Changing a minibinder against a DUF4254 domain-containing protein, one residue at a time

The target is a DUF4254 domain-containing protein from Desulfobacterales, and the binder is a 77-residue minibinder.

Target sequence: MDVKDCCQGLEQELTIWKARLFDLHRKIDHLPSAGKERMLPNVEGIHMLVFEMSDRVDALRTECPSEWGTEKKEIDDAYGAVGVKYQDALHYIGAGNFGG

Starting binder sequence: SLIERIKRANKRIIRRIKNPALRRRAKNIYYRAVFAEFLYEFRRAKYGPSPAAERALERYFYRSLARIIRIARRDRA

The structures here are computed models, and the binding outcomes are predictions derived from them; neither has been measured.

1. Would Phe35Met, a change in the middle of the binder's second helix, be something to regret ordering, binding-wise?
Result: Probably; predicted binding gets worse, so the starting design remains the best design so far. Phe35 packs against a broad patch of the target: His25, Leu40, Val43, Glu44, His47 and Phe51. With methionine there, the model does not place the side chain reliably, so its new contacts cannot be read. A likely reason for the loss is that methionine, though also hydrophobic, lacks the flat aromatic ring that covers this patch.

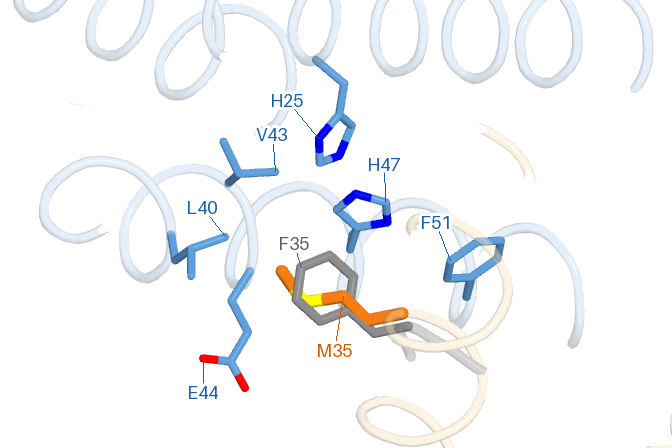
Close-up of Phe35Met, with the old side chain gray, the new one orange and target residues His25, Leu40, Val43, Glu44, His47 and Phe51 blue. The close-ups each come from a single predicted structure, whose polar contacts are dashed; the text follows the consensus of the predictions, so the two can differ.

2. Is the Lys46Arg variant, changed further along the same helix, a poorer binder of the target than the best design so far?
Result: Yes, it is predicted to be a poorer binder, and the starting design stays in place. Lys46 forms a salt bridge with the target's Asp29. Arginine carries the same positive charge, but its position in the model is too uncertain to say whether the salt bridge survives. Since the charge is unchanged, the difference probably lies in arginine's bulkier, differently shaped end group.

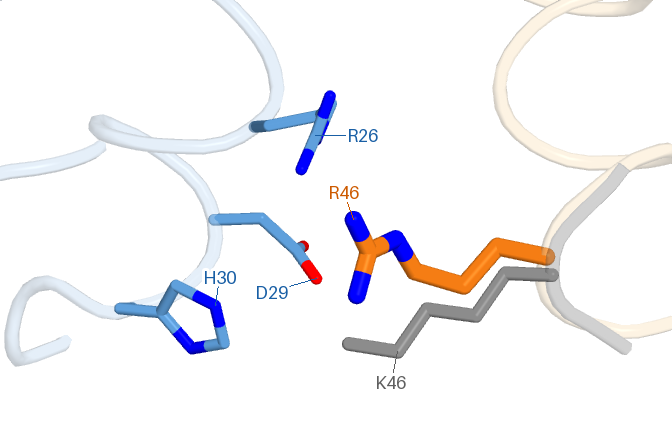
Close-up of Lys46Arg, with target residues Arg26, Asp29 and His30.

3. How does Val34Met, next door to Phe35 on the second helix, change binding to the target?
Result: It boosts predicted binding by a large margin, and the design carrying Met34 becomes the best design so far. Valine at this position packs on the target's Phe51, and methionine packs on the same residue, so the list of contacts does not change. What does change is the side chain: methionine is longer and more flexible, and it may cover the aromatic ring of Phe51 more fully than the short, branched valine can.

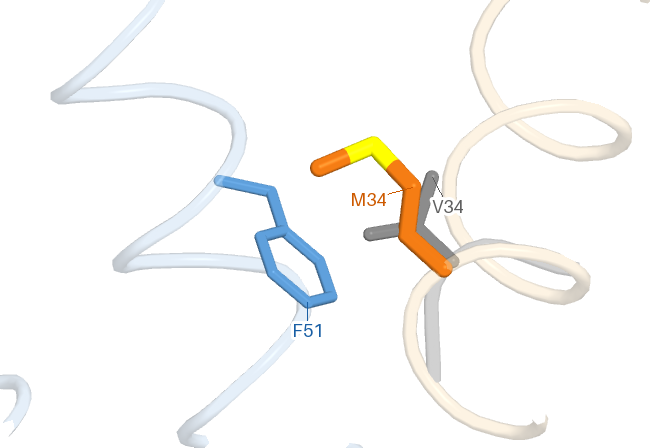
Close-up of Val34Met, with target residue Phe51.

4. Arg24Met replaces a charged residue near the start of the second helix: keep, cut, or indifferent?
Result: Indifferent; predicted binding is about the same, and the best design so far keeps Arg24. The arginine forms a salt bridge with the target's Glu52, while methionine makes no lasting contact with the target. Elsewhere, the hydrogen bond from the binder's Tyr31 moves from Asp55 to Glu52. That new bond may help offset the lost salt bridge, which would fit the flat outcome.

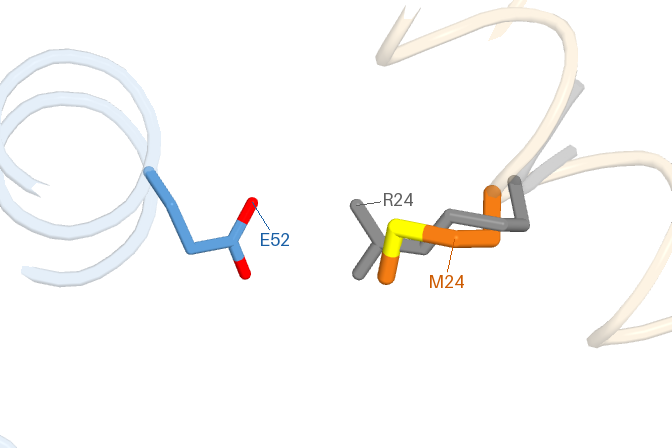
Close-up of Arg24Met, with target residue Glu52.

5. Does Phe42Tyr, which adds a hydroxyl group to a ring on the second helix, bring about stronger binding than that of the best design so far?
Result: No; predicted binding roughly matches it, and Phe42 is kept. Both rings pack on the target's Phe22, His25, Arg26 and Asp29. Tyrosine also gains hydrogen bonds to Asp29 and to the backbone of His25, yet the prediction does not improve. One possible reason is that the polar hydroxyl must give up contact with water to make those bonds, which can cancel their benefit.

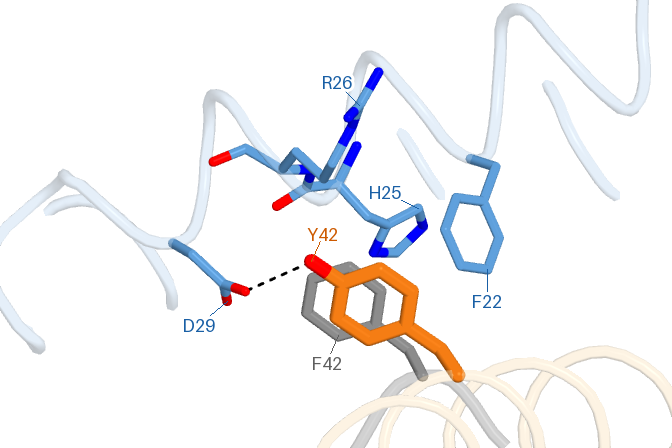
Close-up of Phe42Tyr, with target residues Phe22, His25, Arg26 and Asp29.

6. Does Tyr30Leu, on the second helix just before Tyr31, favour or disfavour binding to the target?
Result: It favours predicted binding, and the design with both Met34 and Leu30 becomes the best design so far. Neither the tyrosine nor the leucine holds a steady contact with the target, so the gain cannot be traced to anything at the interface. An effect within the binder itself is conceivable, but the contacts do not show one.

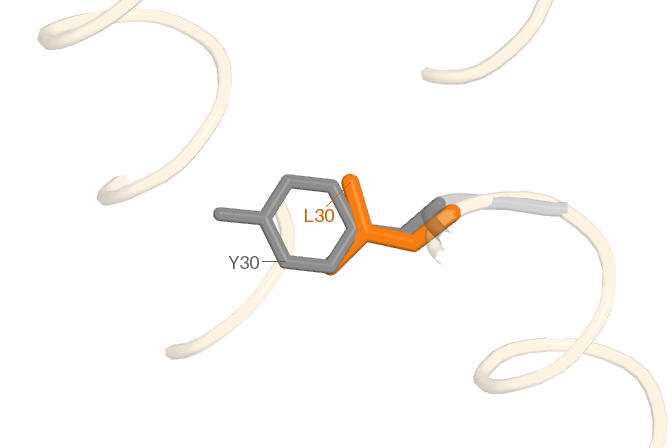
Close-up of Tyr30Leu, where no target residue is close enough to be drawn.

7. Would Arg32Gln, which swaps a charged side chain on the second helix for a neutral polar one, be a regrettable order for binding?
Result: Probably; predicted binding becomes far worse, and Arg32 stays in the best design so far. In that design the arginine only grazes the target's Glu44 and Met48. Glutamine actually packs on Met48, so by contacts alone it might look like an improvement. The contacts therefore do not explain the large drop.

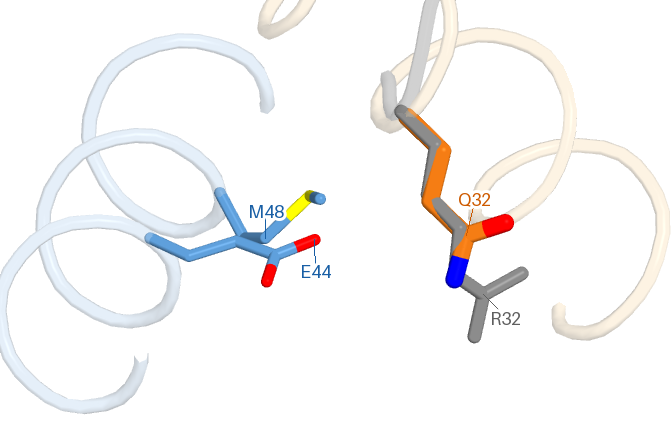
Close-up of Arg32Gln, with target residues Glu44 and Met48.

8. Is the Lys11Asp variant, changed on the binder's first helix, a poorer binder than the best design so far?
Result: Yes, a far poorer one by prediction, and Lys11 is retained. The lysine forms a salt bridge with the target's Asp55. Aspartate reverses the charge, and the model gives it no dependable position at the interface. The probable reason is simple: two negative side chains repel each other where a positive and a negative one had attracted.

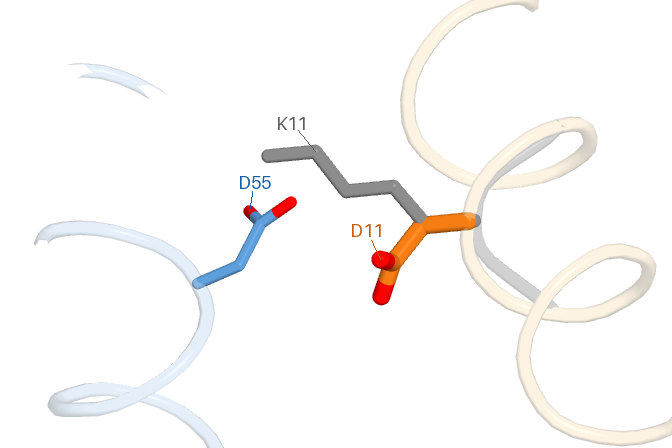
Close-up of Lys11Asp, with the variant laid onto the earlier design's pose and target residue Asp55 drawn.

9. What does Glu41Phe, which puts a large aromatic residue beside Phe42, do to binding?
Result: It leaves predicted binding about as it is, and the best design so far keeps Glu41. The glutamate has no steady contact with the target, and the phenylalanine finds none either. A side chain that does not reach the partner has little opportunity to add to the interface, however hydrophobic it is, and that is the likely reason for the flat result.

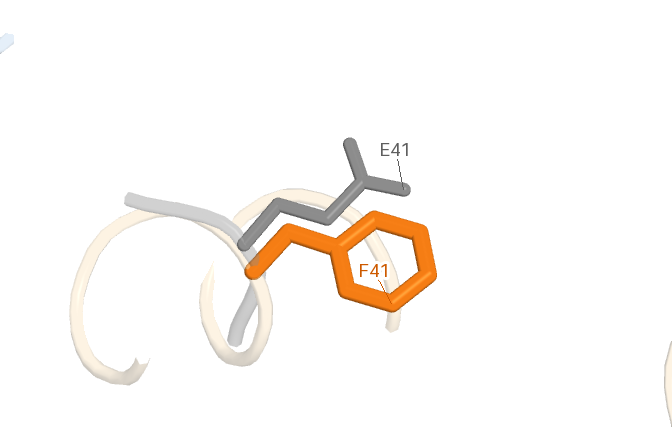
Close-up of Glu41Phe, where no target residue is close enough to be drawn.

10. Arg32Phe returns to position 32, this time with an aromatic ring: keep, cut, or indifferent?
Result: Cut; predicted binding is far worse, and the best design so far still carries Arg32. The arginine touches Glu44 and Met48 of the target only lightly, and the phenylalanine cannot be placed with confidence. A ring might have been expected to suit Met48, but the prediction gives no support to that idea. With the new side chain's position unclear, the contacts offer no firm reason for the loss.

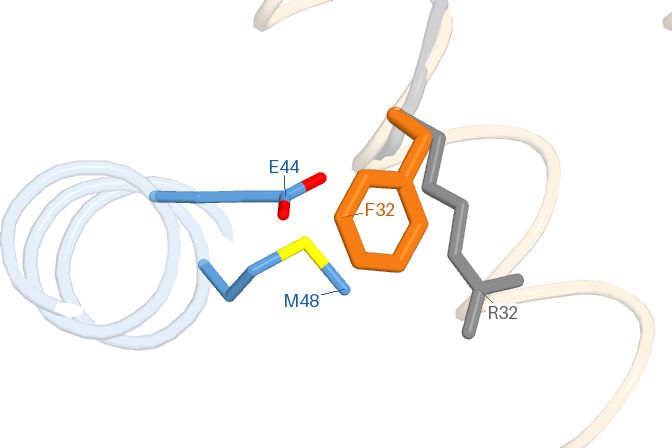
Close-up of Arg32Phe, with the variant laid onto the earlier design's pose and target residues Glu44 and Met48 drawn.

11. Does Lys27Asp, a charge reversal in the first half of the second helix, give stronger binding than the best design so far?
Result: No, predicted binding weakens greatly, and Lys27 stays. This lysine forms a salt bridge with the target's Glu52. Aspartate is negative, like Glu52, and its modelled position is not trustworthy. Repulsion between like charges, in place of the former attraction, is the likely cause.

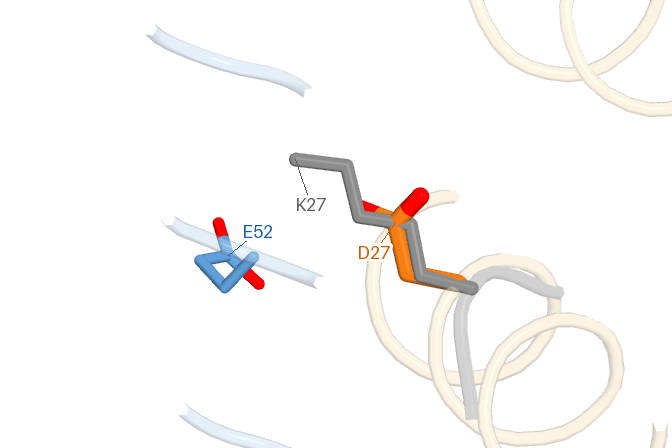
Close-up of Lys27Asp, with the variant laid onto the earlier design's pose and target residue Glu52 drawn.

12. Does Lys11Glu, a second acidic replacement on the first helix, favour or disfavour binding to the target?
Result: It strongly disfavours predicted binding, so the best design so far keeps Lys11. The salt bridge at stake is again the one with the target's Asp55. Glutamate is one carbon longer than aspartate, but it has the same negative charge, and it too lacks a reliable modelled position. Both acids fare far worse than lysine, which suggests that the sign of the charge matters more here than the length of the acid.

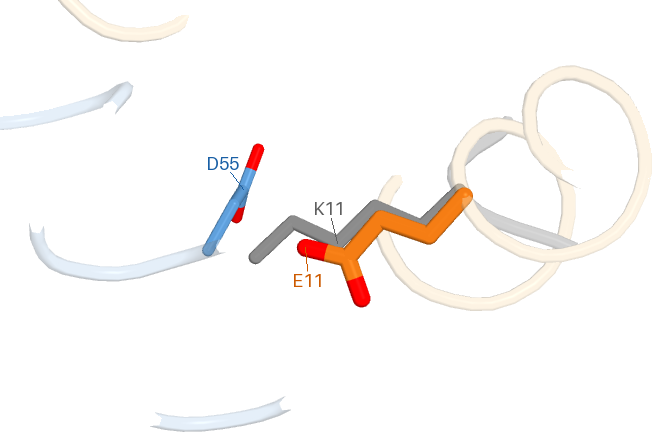
Close-up of Lys11Glu, with the variant laid onto the earlier design's pose and target residue Asp55 drawn.

13. Would Arg32Pro, which places a proline within the second helix, be a choice to regret for binding?
Result: Not really; predicted binding is about the same, and the best design so far is unchanged, with Arg32 in place. Proline only brushes the target's Met48, but contacts shift elsewhere. The binder's Arg23 and Lys27 gain salt bridges with Asp55, and Phe38 gains packing on Leu21. In exchange, Lys11 loses its salt bridge with Asp55, Asn28 its packing on Met48, and Tyr31 its hydrogen bond to Asp55. These gains and losses may roughly balance. Proline usually disrupts helices, so the result is surprising and deserves caution.

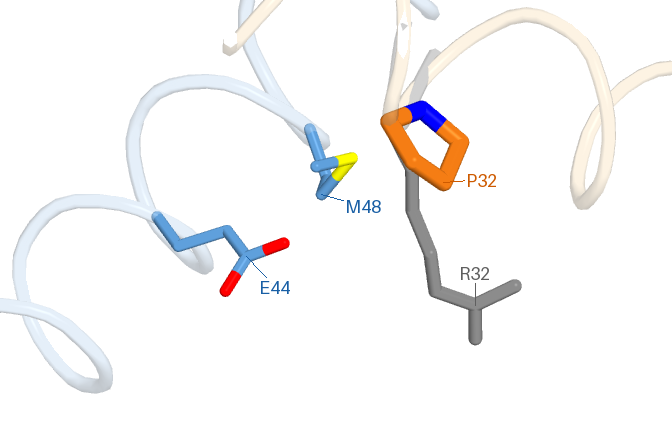
Close-up of Arg32Pro, with target residues Glu44 and Met48.

14. Is the Phe35Asn variant, with a small polar side chain in place of the ring, a poorer binder than the best design so far?
Result: Yes, far poorer by prediction, and Phe35 is kept. In the current best design, Phe35 packs on the target's Leu40, Val43, Glu44 and His47. Asparagine has no confidently modelled place there. It is smaller and polar, so it probably cannot replace the hydrophobic cover that the ring provides. Methionine, which is at least hydrophobic, also did worse at this position.

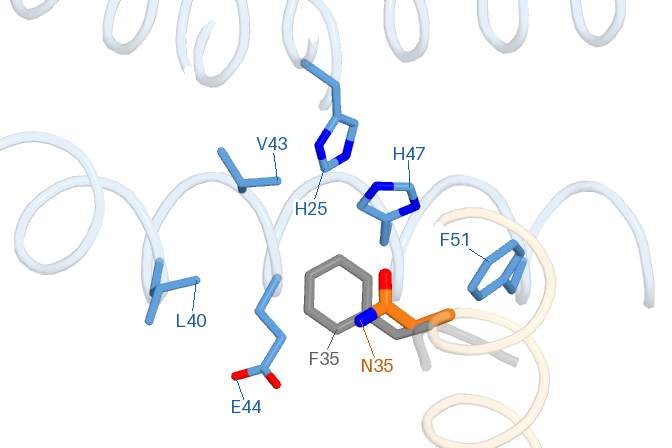
Close-up of Phe35Asn, with target residues His25, Leu40, Val43, Glu44, His47 and Phe51.

15. How does Met34Ile, a further change at position 34, alter binding to the target?
Result: It erodes predicted binding severely, and Met34 remains in the best design so far. Both side chains pack on the target's Phe51, so the contact list again looks the same. Isoleucine is about as hydrophobic as methionine but is branched close to the backbone, as valine is. Since both branched residues rank far below methionine, a flexible, unbranched side chain seems to suit this spot.

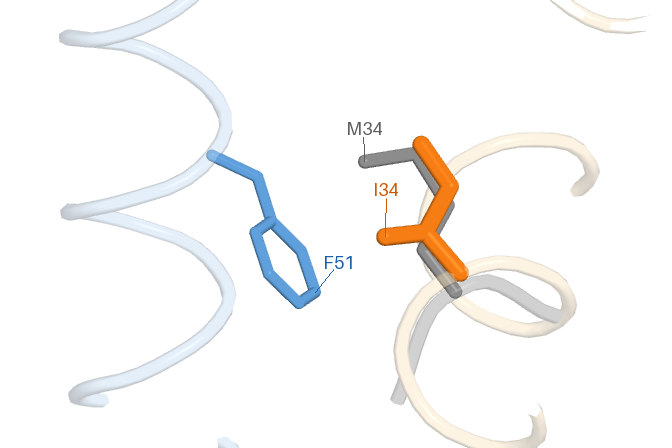
Close-up of Met34Ile, with target residue Phe51.

16. Tyr31Phe removes a single hydroxyl group from the second helix: keep, cut, or indifferent?
Result: Cut; predicted binding is far worse, and the best design so far keeps Tyr31. The tyrosine packs on the target's Met48, Phe51, Glu52 and Asp55, and also forms a hydrogen bond to Asp55. Phenylalanine keeps the ring but cannot make that bond, and the model does not settle on a position for it. The loss of the hydroxyl beside acidic residues is the likely reason.

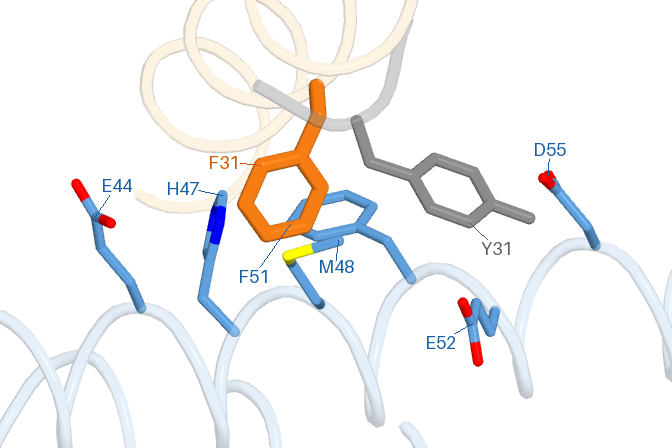
Close-up of Tyr31Phe, with target residues Glu44, His47, Met48, Phe51, Glu52 and Asp55.

17. Does Phe38Tyr, which adds a hydroxyl group to another ring on the second helix, bring about stronger binding than that of the best design so far?
Result: Yes, stronger binding is predicted, and Tyr38 joins Met34 and Leu30 in the best design so far. Phe38 packs on the target's Phe22, His25 and His47. Tyrosine keeps its packing on His25 and His47, no longer packs on Phe22, and gains a hydrogen bond to His25. That bond may more than repay the lost contact.

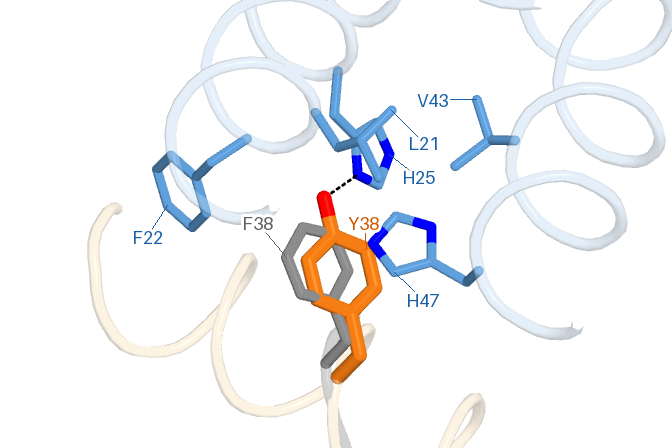
Close-up of Phe38Tyr, with target residues Leu21, Phe22, His25, Val43 and His47.

With the trials complete, the best design overall is the one from trial 17. It differs from the start by Tyr30Leu, Val34Met and Phe38Tyr, and it is predicted to bind far better than the starting design.

Final binder sequence: SLIERIKRANKRIIRRIKNPALRRRAKNILYRAMFAEYLYEFRRAKYGPSPAAERALERYFYRSLARIIRIARRDRA

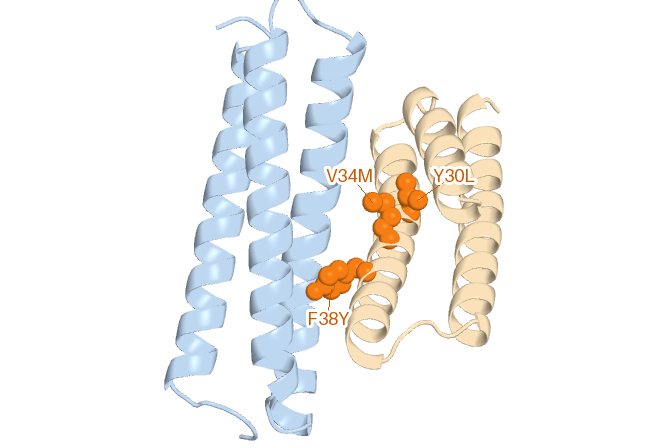
The whole final complex, with the target pale blue, the binder pale orange and the side chains that differ from the start shown as orange spheres.

What this target wants from a binder

The predictions favor a second helix that lays hydrophobic and aromatic side chains on the target, with positive charges facing its acidic residues. Position 35 calls for phenylalanine over the patch formed by Leu40, Val43, Glu44 and His47; methionine and asparagine both fall short. Position 34 favors methionine against Phe51, while valine and isoleucine do much worse despite touching the same residue.

Tyrosine suits position 31, near Glu52 and Asp55, and position 38, where it can bond to His25. An added hydroxyl is not always a gain, however: at position 42, phenylalanine and tyrosine are predicted to be about equal.

Lysine at positions 11 and 27 pairs with Asp55 and Glu52, and acidic replacements there are best avoided. Neutral ones were not tried. At position 46, facing Asp29, lysine is preferred even to arginine. The charge at position 24 looks dispensable, since methionine does about as well.

Some lessons remain open. Arginine is a safe choice at position 32, where glutamine and phenylalanine do far worse, but proline's similar result leaves the reason unclear. Leucine helps at position 30 without touching the target, and a phenylalanine at position 41 that does not reach the target brings no benefit. A list of contacts is therefore a useful guide to this interface, but not a complete one.